# Design review: a minibinder against HPr

The target was the phosphocarrier protein HPr from Enterococcus faecalis: MEKKEFHIVAETGIHARPATLLVQTASKFNSDINLEYKGKSVNLKSIMGVMSLGVGQGSDVTITVDGADEAEGMAAIVETLQKEGLAE

The starting design was a 77-residue minibinder: GPSANFFGKSPAEWLRILRAERPDLAEAFKEIKRETGDIDLVRRMIDDLKKEAGYEEIAELLDEILEEVLNDEDENQ

This is the structural model for those sequences.
Amino acid sequence: MEKKEFHIVAETGIHARPATLLVQTASKFNSDINLEYKGKSVNLKSIMGVMSLGVGQGSDVTITVDGADEAEGMAAIVETLQKEGLAE
Amino acid sequence: GPSANFFGKSPAEWLRILRAERPDLAEAFKEIKRETGDIDLVRRMIDDLKKEAGYEEIAELLDEILEEVLNDEDENQ
Repeated sequence: MEKKEFHIVAETGIHARPATLLVQTASKFNSDINLEYKGKSVNLKSIMGVMSLGVGQGSDVTITVDGADEAEGMAAIVETLQKEGLAE
Repeated sequence: GPSANFFGKSPAEWLRILRAERPDLAEAFKEIKRETGDIDLVRRMIDDLKKEAGYEEIAELLDEILEEVLNDEDENQ
């Protein structure tokens, strides 16, 4: 299991566009992938789940990737977060 | 309640949110298509929503956005 914490820096937080791009990235992998915020956990392969968390600027979130491709999955998620300017 | 309220939001609330976010959704769909040549994520999301009672309008909205992107992915989105 790969587990990492991220500090969200995007002014709009994780709204529709970044949520969709994260879900697309996560959906490429067979691992179980979850996004946790304020004690709530959602499947990072669900766009409505991700949008429902209400992750805003300055939030700390945890992503877990658990499966055979977990290393590749986490690396891709980190790349997407950086490329989209979502997290440091 | 039963599956009618995705993540504590009603279908009407989701429809309003997604309509307000429509330009961002269109841009995301264009980026996915450009990068992968494949929109399976979006089609799967639409299919899943068609299975939920009360979410047909949301599925229709997403399908409209997808069709616009597929037919004319030009610069004015």

The site on HPr combined a nonpolar patch (Ile47, Met48 and Met51, bordered by Val42, Ser46, Gly49 and Ser52) with His15 and the helical stretch from Ala16 to Gln24. HPr's Arg17, Lys83 and Glu84 added charge at the rim.

All structures and effects on binding here were a prediction model's plausible guesses, not measurements. Each variant was made from the baseline, the best design up to that point, and compared with it. Mutations always refer to the binder.

## Phe7Gln/Ile32His

Polar side chains replaced Phe7, in a loop, and Ile32, in helix 1. The starting design could not be placed reliably on HPr, so neither old residue had known contacts. Predicted binding was weaker. The variant's placement was also uncertain, leaving no contacts to explain the loss.

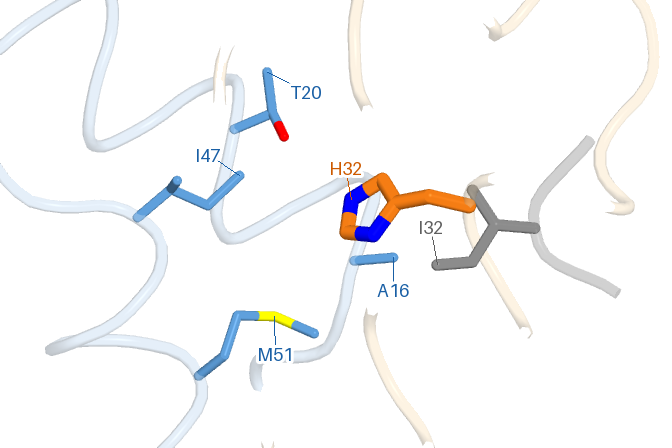
Ile32His near HPr Ala16, Thr20, Ile47 and Met51, with the old binder laid onto the new pose, the old side chain in gray, the new in orange and target residues in blue. Throughout, dashed lines are the polar contacts of just the one model drawn; some don't hold up in repeat predictions, and the text doesn't count them.

## Phe7His/Glu31Ile

Phe7 became a smaller, more polar ring, and Glu31 in helix 1 traded its charge for a branched hydrocarbon. Neither had an established partner. The pair was expected to reduce affinity. No dependable binding mode emerged, and the starting design remained the baseline.

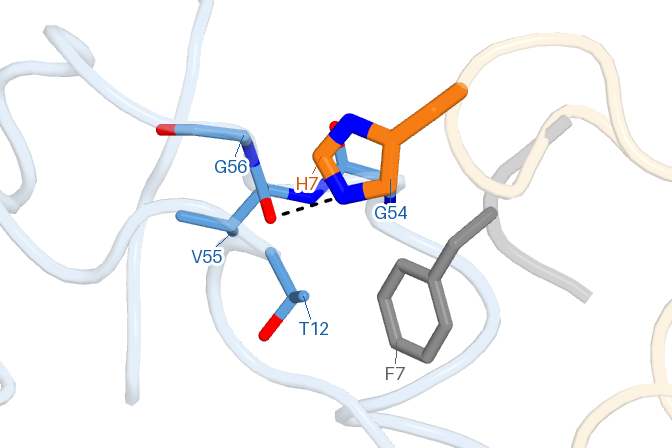
Phe7His near HPr Thr12, Gly54, Val55 and Gly56, with the old binder superposed on the new pose.

## Glu21Tyr/Glu31Leu

Two helix 1 glutamates, their contacts still undefined, gave way to an aromatic and an aliphatic residue. Predicted binding weakened, and the mutations were dropped. With the complex unresolved, the cause could not be traced.

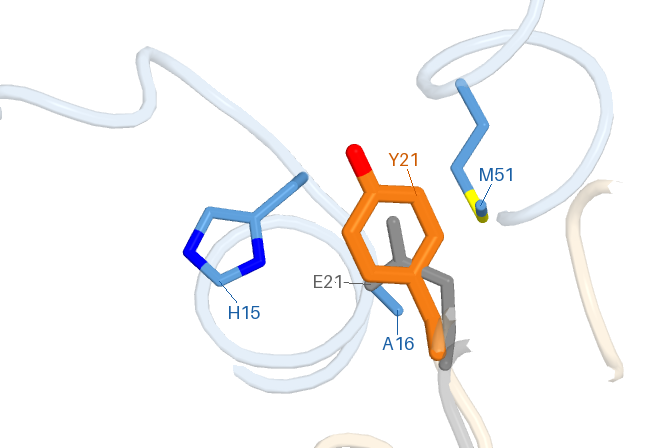
Glu21Tyr with HPr His15, Ala16 and Met51.

## Phe7Tyr/Ala12Glu

This variant added a hydroxyl to the Phe7 ring and an acid in place of Ala12 in helix 1, neither of which had assignable contacts. Predicted binding was stronger, and the variant became the baseline.

The binder now took a defined position. Tyr7 lay against HPr Val42, Met48, Gly49 and Ser52 and hydrogen-bonded to HPr Ser46, while Glu12 made no lasting contact. Tyrosine plausibly suited a nonpolar patch edged with serines, offering a ring larger than histidine's and a polar tip that phenylalanine lacked. Its effect was not separated from that of Glu12, however.

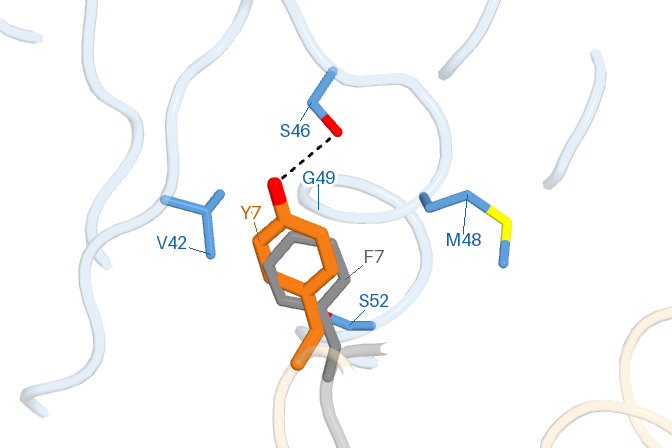
Phe7Tyr with HPr Val42, Ser46, Met48, Gly49 and Ser52.

## Phe6Ala/Lys9Leu

In the same loop, Phe6, which rested on HPr Met48, was cut back to alanine, and Lys9, which lay against HPr Ser52, became leucine. These changes were expected to reduce affinity and were not kept. The binder no longer docked reliably. Uncovering the target's methionine may have contributed, as may the loss of the lysine.

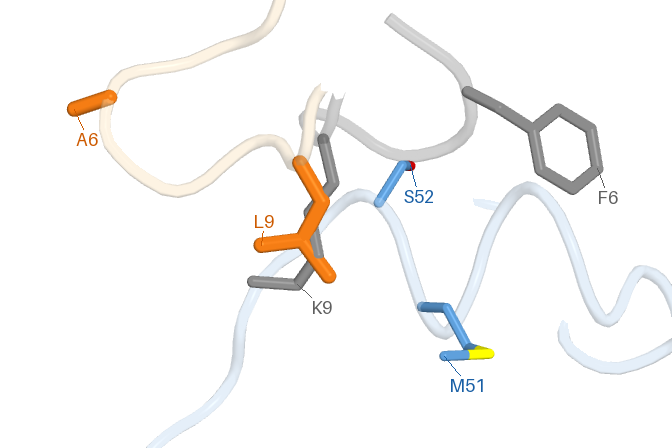
Lys9Leu and Phe6Ala with HPr Met51 and Ser52, the old binder overlaid on the new pose.

## Leu18Asn/Glu31Gln

Amides replaced two helix 1 residues: Leu18, which grazed HPr Met48 and Met51, and Glu31, which formed a salt bridge with HPr Arg17. Predicted binding was much weaker, so the baseline stood.

The pose became uncertain. Glutamine could not supply the charge pairing, and asparagine, polar and a poor helix former, probably made a bad substitute for leucine beside two methionines. Either could have driven the loss.

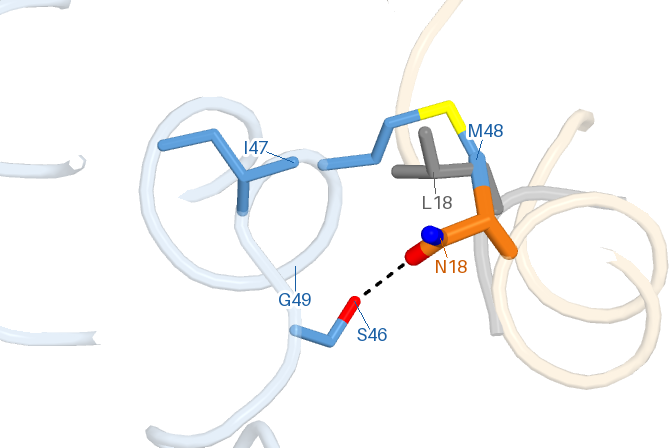
Leu18Asn with HPr Ser46, Ile47, Met48 and Gly49, the old binder laid onto the new pose.

## Phe6Trp/Ala28Gln

Both mutations added bulk, one where loop residue Phe6 met HPr Met48 and one where Ala28 in helix 1 sat against HPr Arg17 and Thr20. The combination was expected to reduce affinity sharply and was discarded. No trustworthy pose remained. Crowding was a reasonable suspicion, since a space that fits a methyl group may not accept glutamine, though the larger tryptophan could also have interfered.

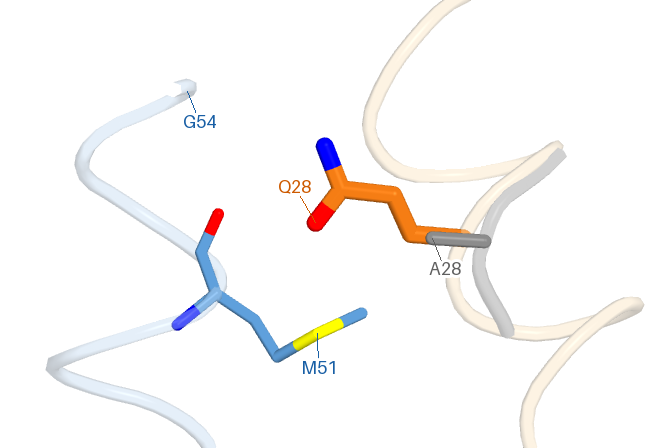
Ala28Gln with HPr Met51 and Gly54, the old binder superposed on the new pose.

## Glu21Tyr/Asp24Glu

In helix 1, Glu21 hydrogen-bonded to HPr His15 and touched HPr Ala16 and Met51, while Asp24 just reached HPr Ala16 and Arg17. With the first made aromatic and the second lengthened by a carbon, predicted binding was weaker, and neither change was retained.

New contacts could not be assigned. Both variants carrying Tyr21 had lost ground, suggesting that a bulky ring fitted poorly there, but each had included a second mutation.

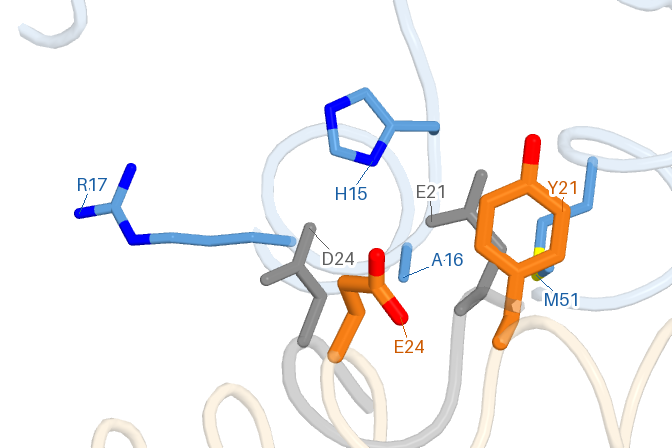
Glu21Tyr and Asp24Glu with HPr His15, Ala16, Arg17 and Met51.

## Asp24Leu/Leu25Asn

This variant swapped the polarity of two helix 1 neighbors. Asp24 had lightly touched HPr Ala16 and Arg17, and Leu25 had packed against that same alanine. Predicted binding fell steeply, leaving the baseline in place.

The binder lost its defined position. An acid generally suits the exposed backbone NH groups at the start of a helix, as at HPr Ala16, so removing it may have compounded the loss of Leu25's nonpolar contact.

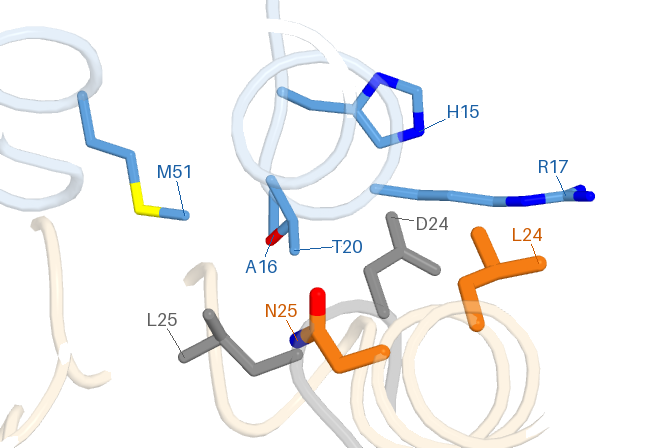
Leu25Asn and Asp24Leu with HPr His15, Ala16, Arg17, Thr20 and Met51.

## Ala28Gly/Ala59Lys

Ala28 lost the methyl group that met HPr Arg17 and Thr20, and Ala59, in helix 3 with no regular target partner, became lysine. The pair was expected to enhance affinity greatly, and both mutations were carried forward.

Gly28 only brushed HPr Arg17, Thr20 and Leu21, and Lys59 found no partner. Nearby, however, the binder's Asp24 now packed against HPr Ala16 and hydrogen-bonded to the backbone of HPr Ala16 and Arg17. In helix 2, Leu41 lost contact with HPr Val23, and Met45 with HPr Ile47. Removing the methyl probably let helix 1 settle so that Asp24 could cap the target helix, outweighing glycine's usual cost to helix stability.

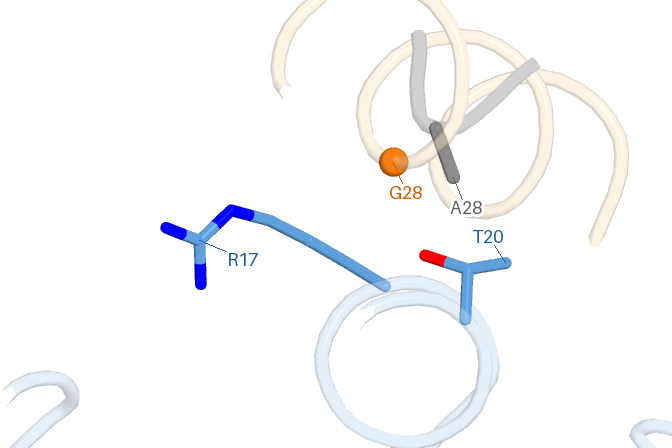
Ala28Gly with HPr Arg17 and Thr20.

## Phe6Ile/Ile39Glu

The Phe6 ring on HPr Met48 became a branched aliphatic chain, and Ile39, in helix 2 and off the interface, became an acid. Predicted binding strengthened, making this the new baseline.

Ile6 kept the contact with HPr Met48, and Glu39 made no consistent contact. The hydrogen bond from Tyr7 to HPr Ser46 showed up again, and Glu21 gained one to the backbone of HPr Ala16. Given the alanine and tryptophan variants, a medium-sized hydrophobe may have fitted position 6 best, although no variant changed that position alone.

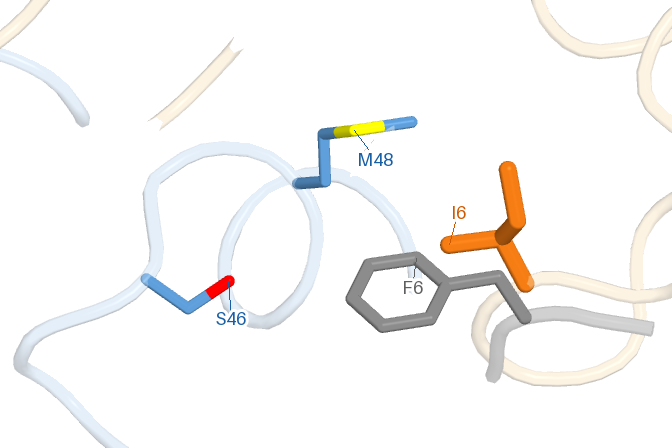
Phe6Ile with HPr Ser46 and Met48.

## Leu41Phe/Glu52Thr

In helix 2, Leu41, which skimmed HPr Gln24, was enlarged. Glu52, which hydrogen-bonded to HPr Ser46 and lay along HPr Met48, was shortened. Predicted binding was far weaker, and the variant was set aside.

Phe41 packed against HPr Gln24, but Thr52 made no steady contact. Leu25 gained contact with HPr Ile47, and Met45 with HPr Val23 and Ile47, while the binder's Ile6, Phe29 and Ile32 parted from HPr Met48, Ile47 and Leu21, respectively. Threonine was probably too short to replace glutamate, and the new ring may also have shifted the interface.

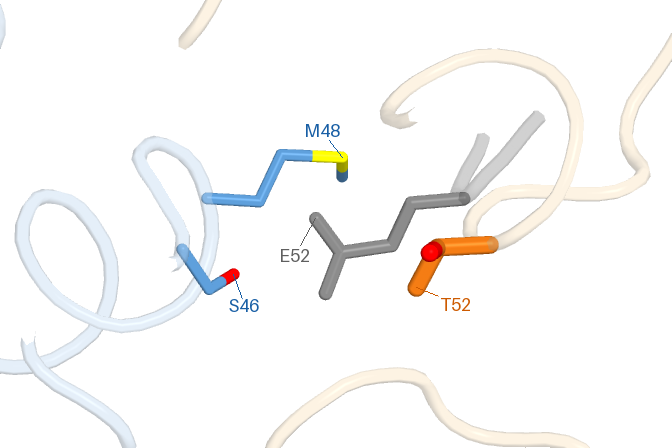
Glu52Thr with HPr Ser46 and Met48.

## Glu21Gln/Asp48Glu

Glu21, which bonded to the backbone of HPr Ala16 and touched that residue and HPr Met51, lost its charge. Asp48, in helix 2 without a target partner, was lengthened. Expected affinity was about the same, and the baseline was kept.

Gln21 reproduced the glutamate's contacts, suggesting that shape and hydrogen bonding mattered more there than charge. The binder's Pro2 picked up HPr Val42 and Asn43, while its Glu35 lost a salt bridge to HPr Lys83.

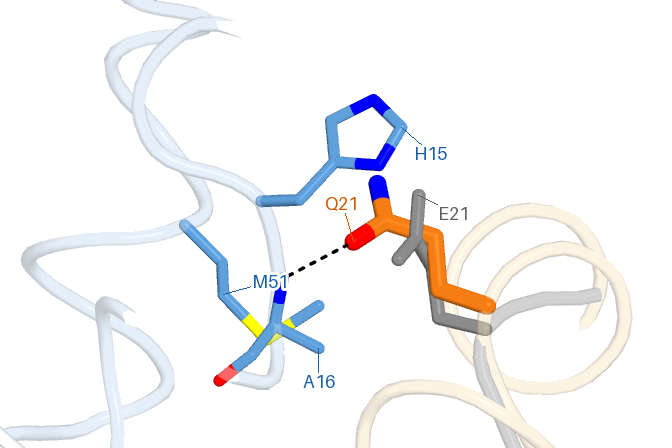
Glu21Gln with HPr His15, Ala16 and Met51.

## Leu41Val/Asp47Asn

Leu41, in marginal contact with HPr Gln24, was made smaller, and Asp47, a helix 2 residue outside the interface, was neutralized. Predicted binding hardly moved, and neither mutation was adopted. Val41 still grazed HPr Gln24, Asn47 stayed unengaged, and Met45 gained contact with HPr Val23. Both mutated positions appeared peripheral.

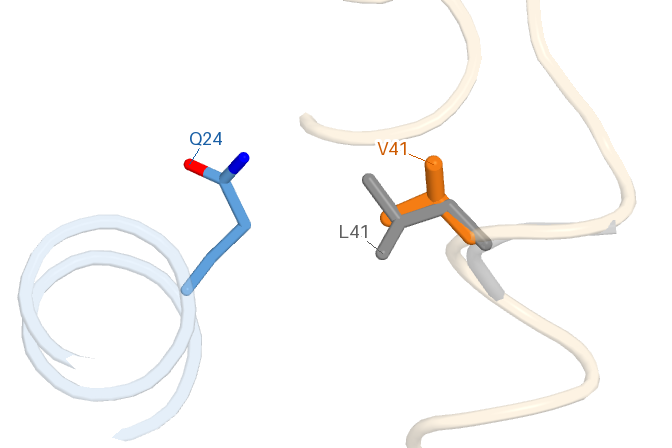
Leu41Val with HPr Gln24.

## Ala26Lys/Asp47Asn

Changes to Ala26 in helix 1 and Asp47 in helix 2, neither in regular contact with HPr, made the binder less negative. They were expected to leave affinity essentially unchanged, and the baseline stayed. Neither new residue engaged the target, so charge at these positions seemed to matter little.

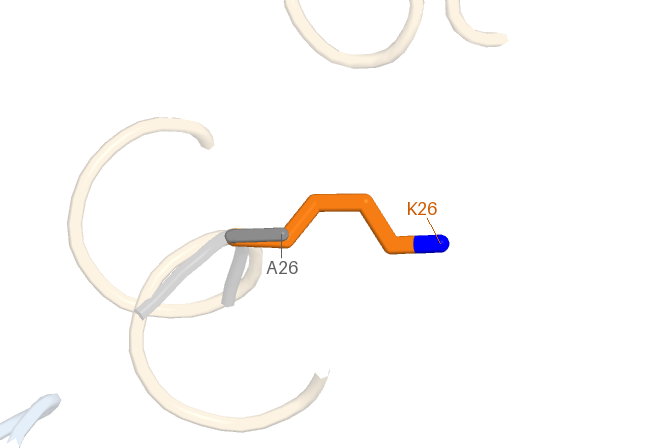
Ala26Lys, with no target residue close enough to be drawn.

## Lys59Ala/Asp63Glu

In helix 3, Lys59 reverted to alanine and Asp63 became the longer acid. Neither had held a contact with HPr. Predicted binding was comparable to that of the baseline, which was retained.

Both new residues remained off the interface. Tyr7 gained packing against HPr Ser46 and Glu27 against HPr Arg17, while Glu21 lost its hydrogen bond and packing with HPr Ala16. That Lys59 could be removed at no evident cost pointed to Gly28 as the likelier source of their earlier joint gain.

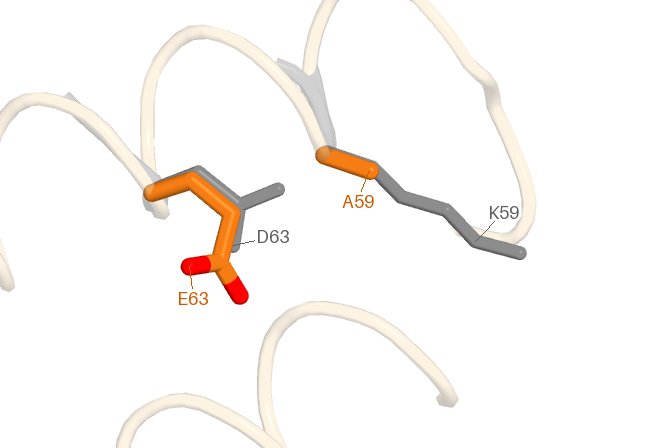
Lys59Ala and Asp63Glu, with no target residue near enough to be shown.

## Phe6Ile/Phe7Tyr/Ala12Glu/Ala28Gly/Ile39Glu/Ala59Lys

The best design carried these six mutations, with a confidently modelled interface and far stronger predicted binding than the start.

Its sequence was: GPSANIYGKSPEEWLRILRAERPDLAEGFKEIKRETGDEDLVRRMIDDLKKEAGYEEIKELLDEILEEVLNDEDENQ

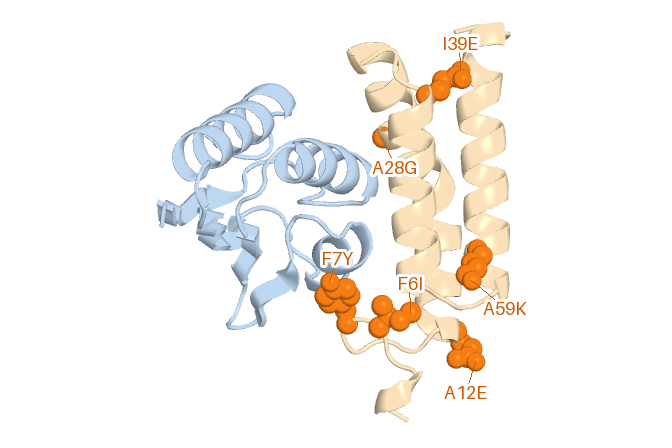
The whole final complex, with HPr in pale blue, the binder in pale orange and side chains that differ from the start as orange spheres.

## What HPr wanted from a binder

The predictions favored nonpolar cover for HPr Ile47, Met48 and Met51, supplied by the binder's Ile6, Tyr7, Trp14, Leu18, Phe29, Leu49 and Ala53. A medium-sized hydrophobe was preferred at position 6. Tyrosine at 7 and glutamate at 52 each combined packing against HPr Met48 with a hydrogen bond to HPr Ser46.

Along helix 1, they favored glutamate or glutamine at 21, aspartate at 24 to meet HPr His15 and the backbone just after it, leucine at 25 against HPr Ala16, and glycine at 28. Ile32 covered HPr Thr20, Leu21 and Gln24. Glu31 and Glu35 paired with HPr Arg17 and Lys83, respectively, though both lay near the like-charged HPr Glu84 and the second bridge appeared dispensable.

Predicted binding was weaker in variants that enlarged position 28, put a ring at 21, used alanine or tryptophan at 6, made 18, 25 or 32 polar, or removed the acid at 24, 31 or 52. Because mutations came in pairs, each of these cautions remained an inference. The substitutions tried at 26, 47, 48 and 63 appeared to be tolerated, making those positions the likeliest places to adjust the binder's surface.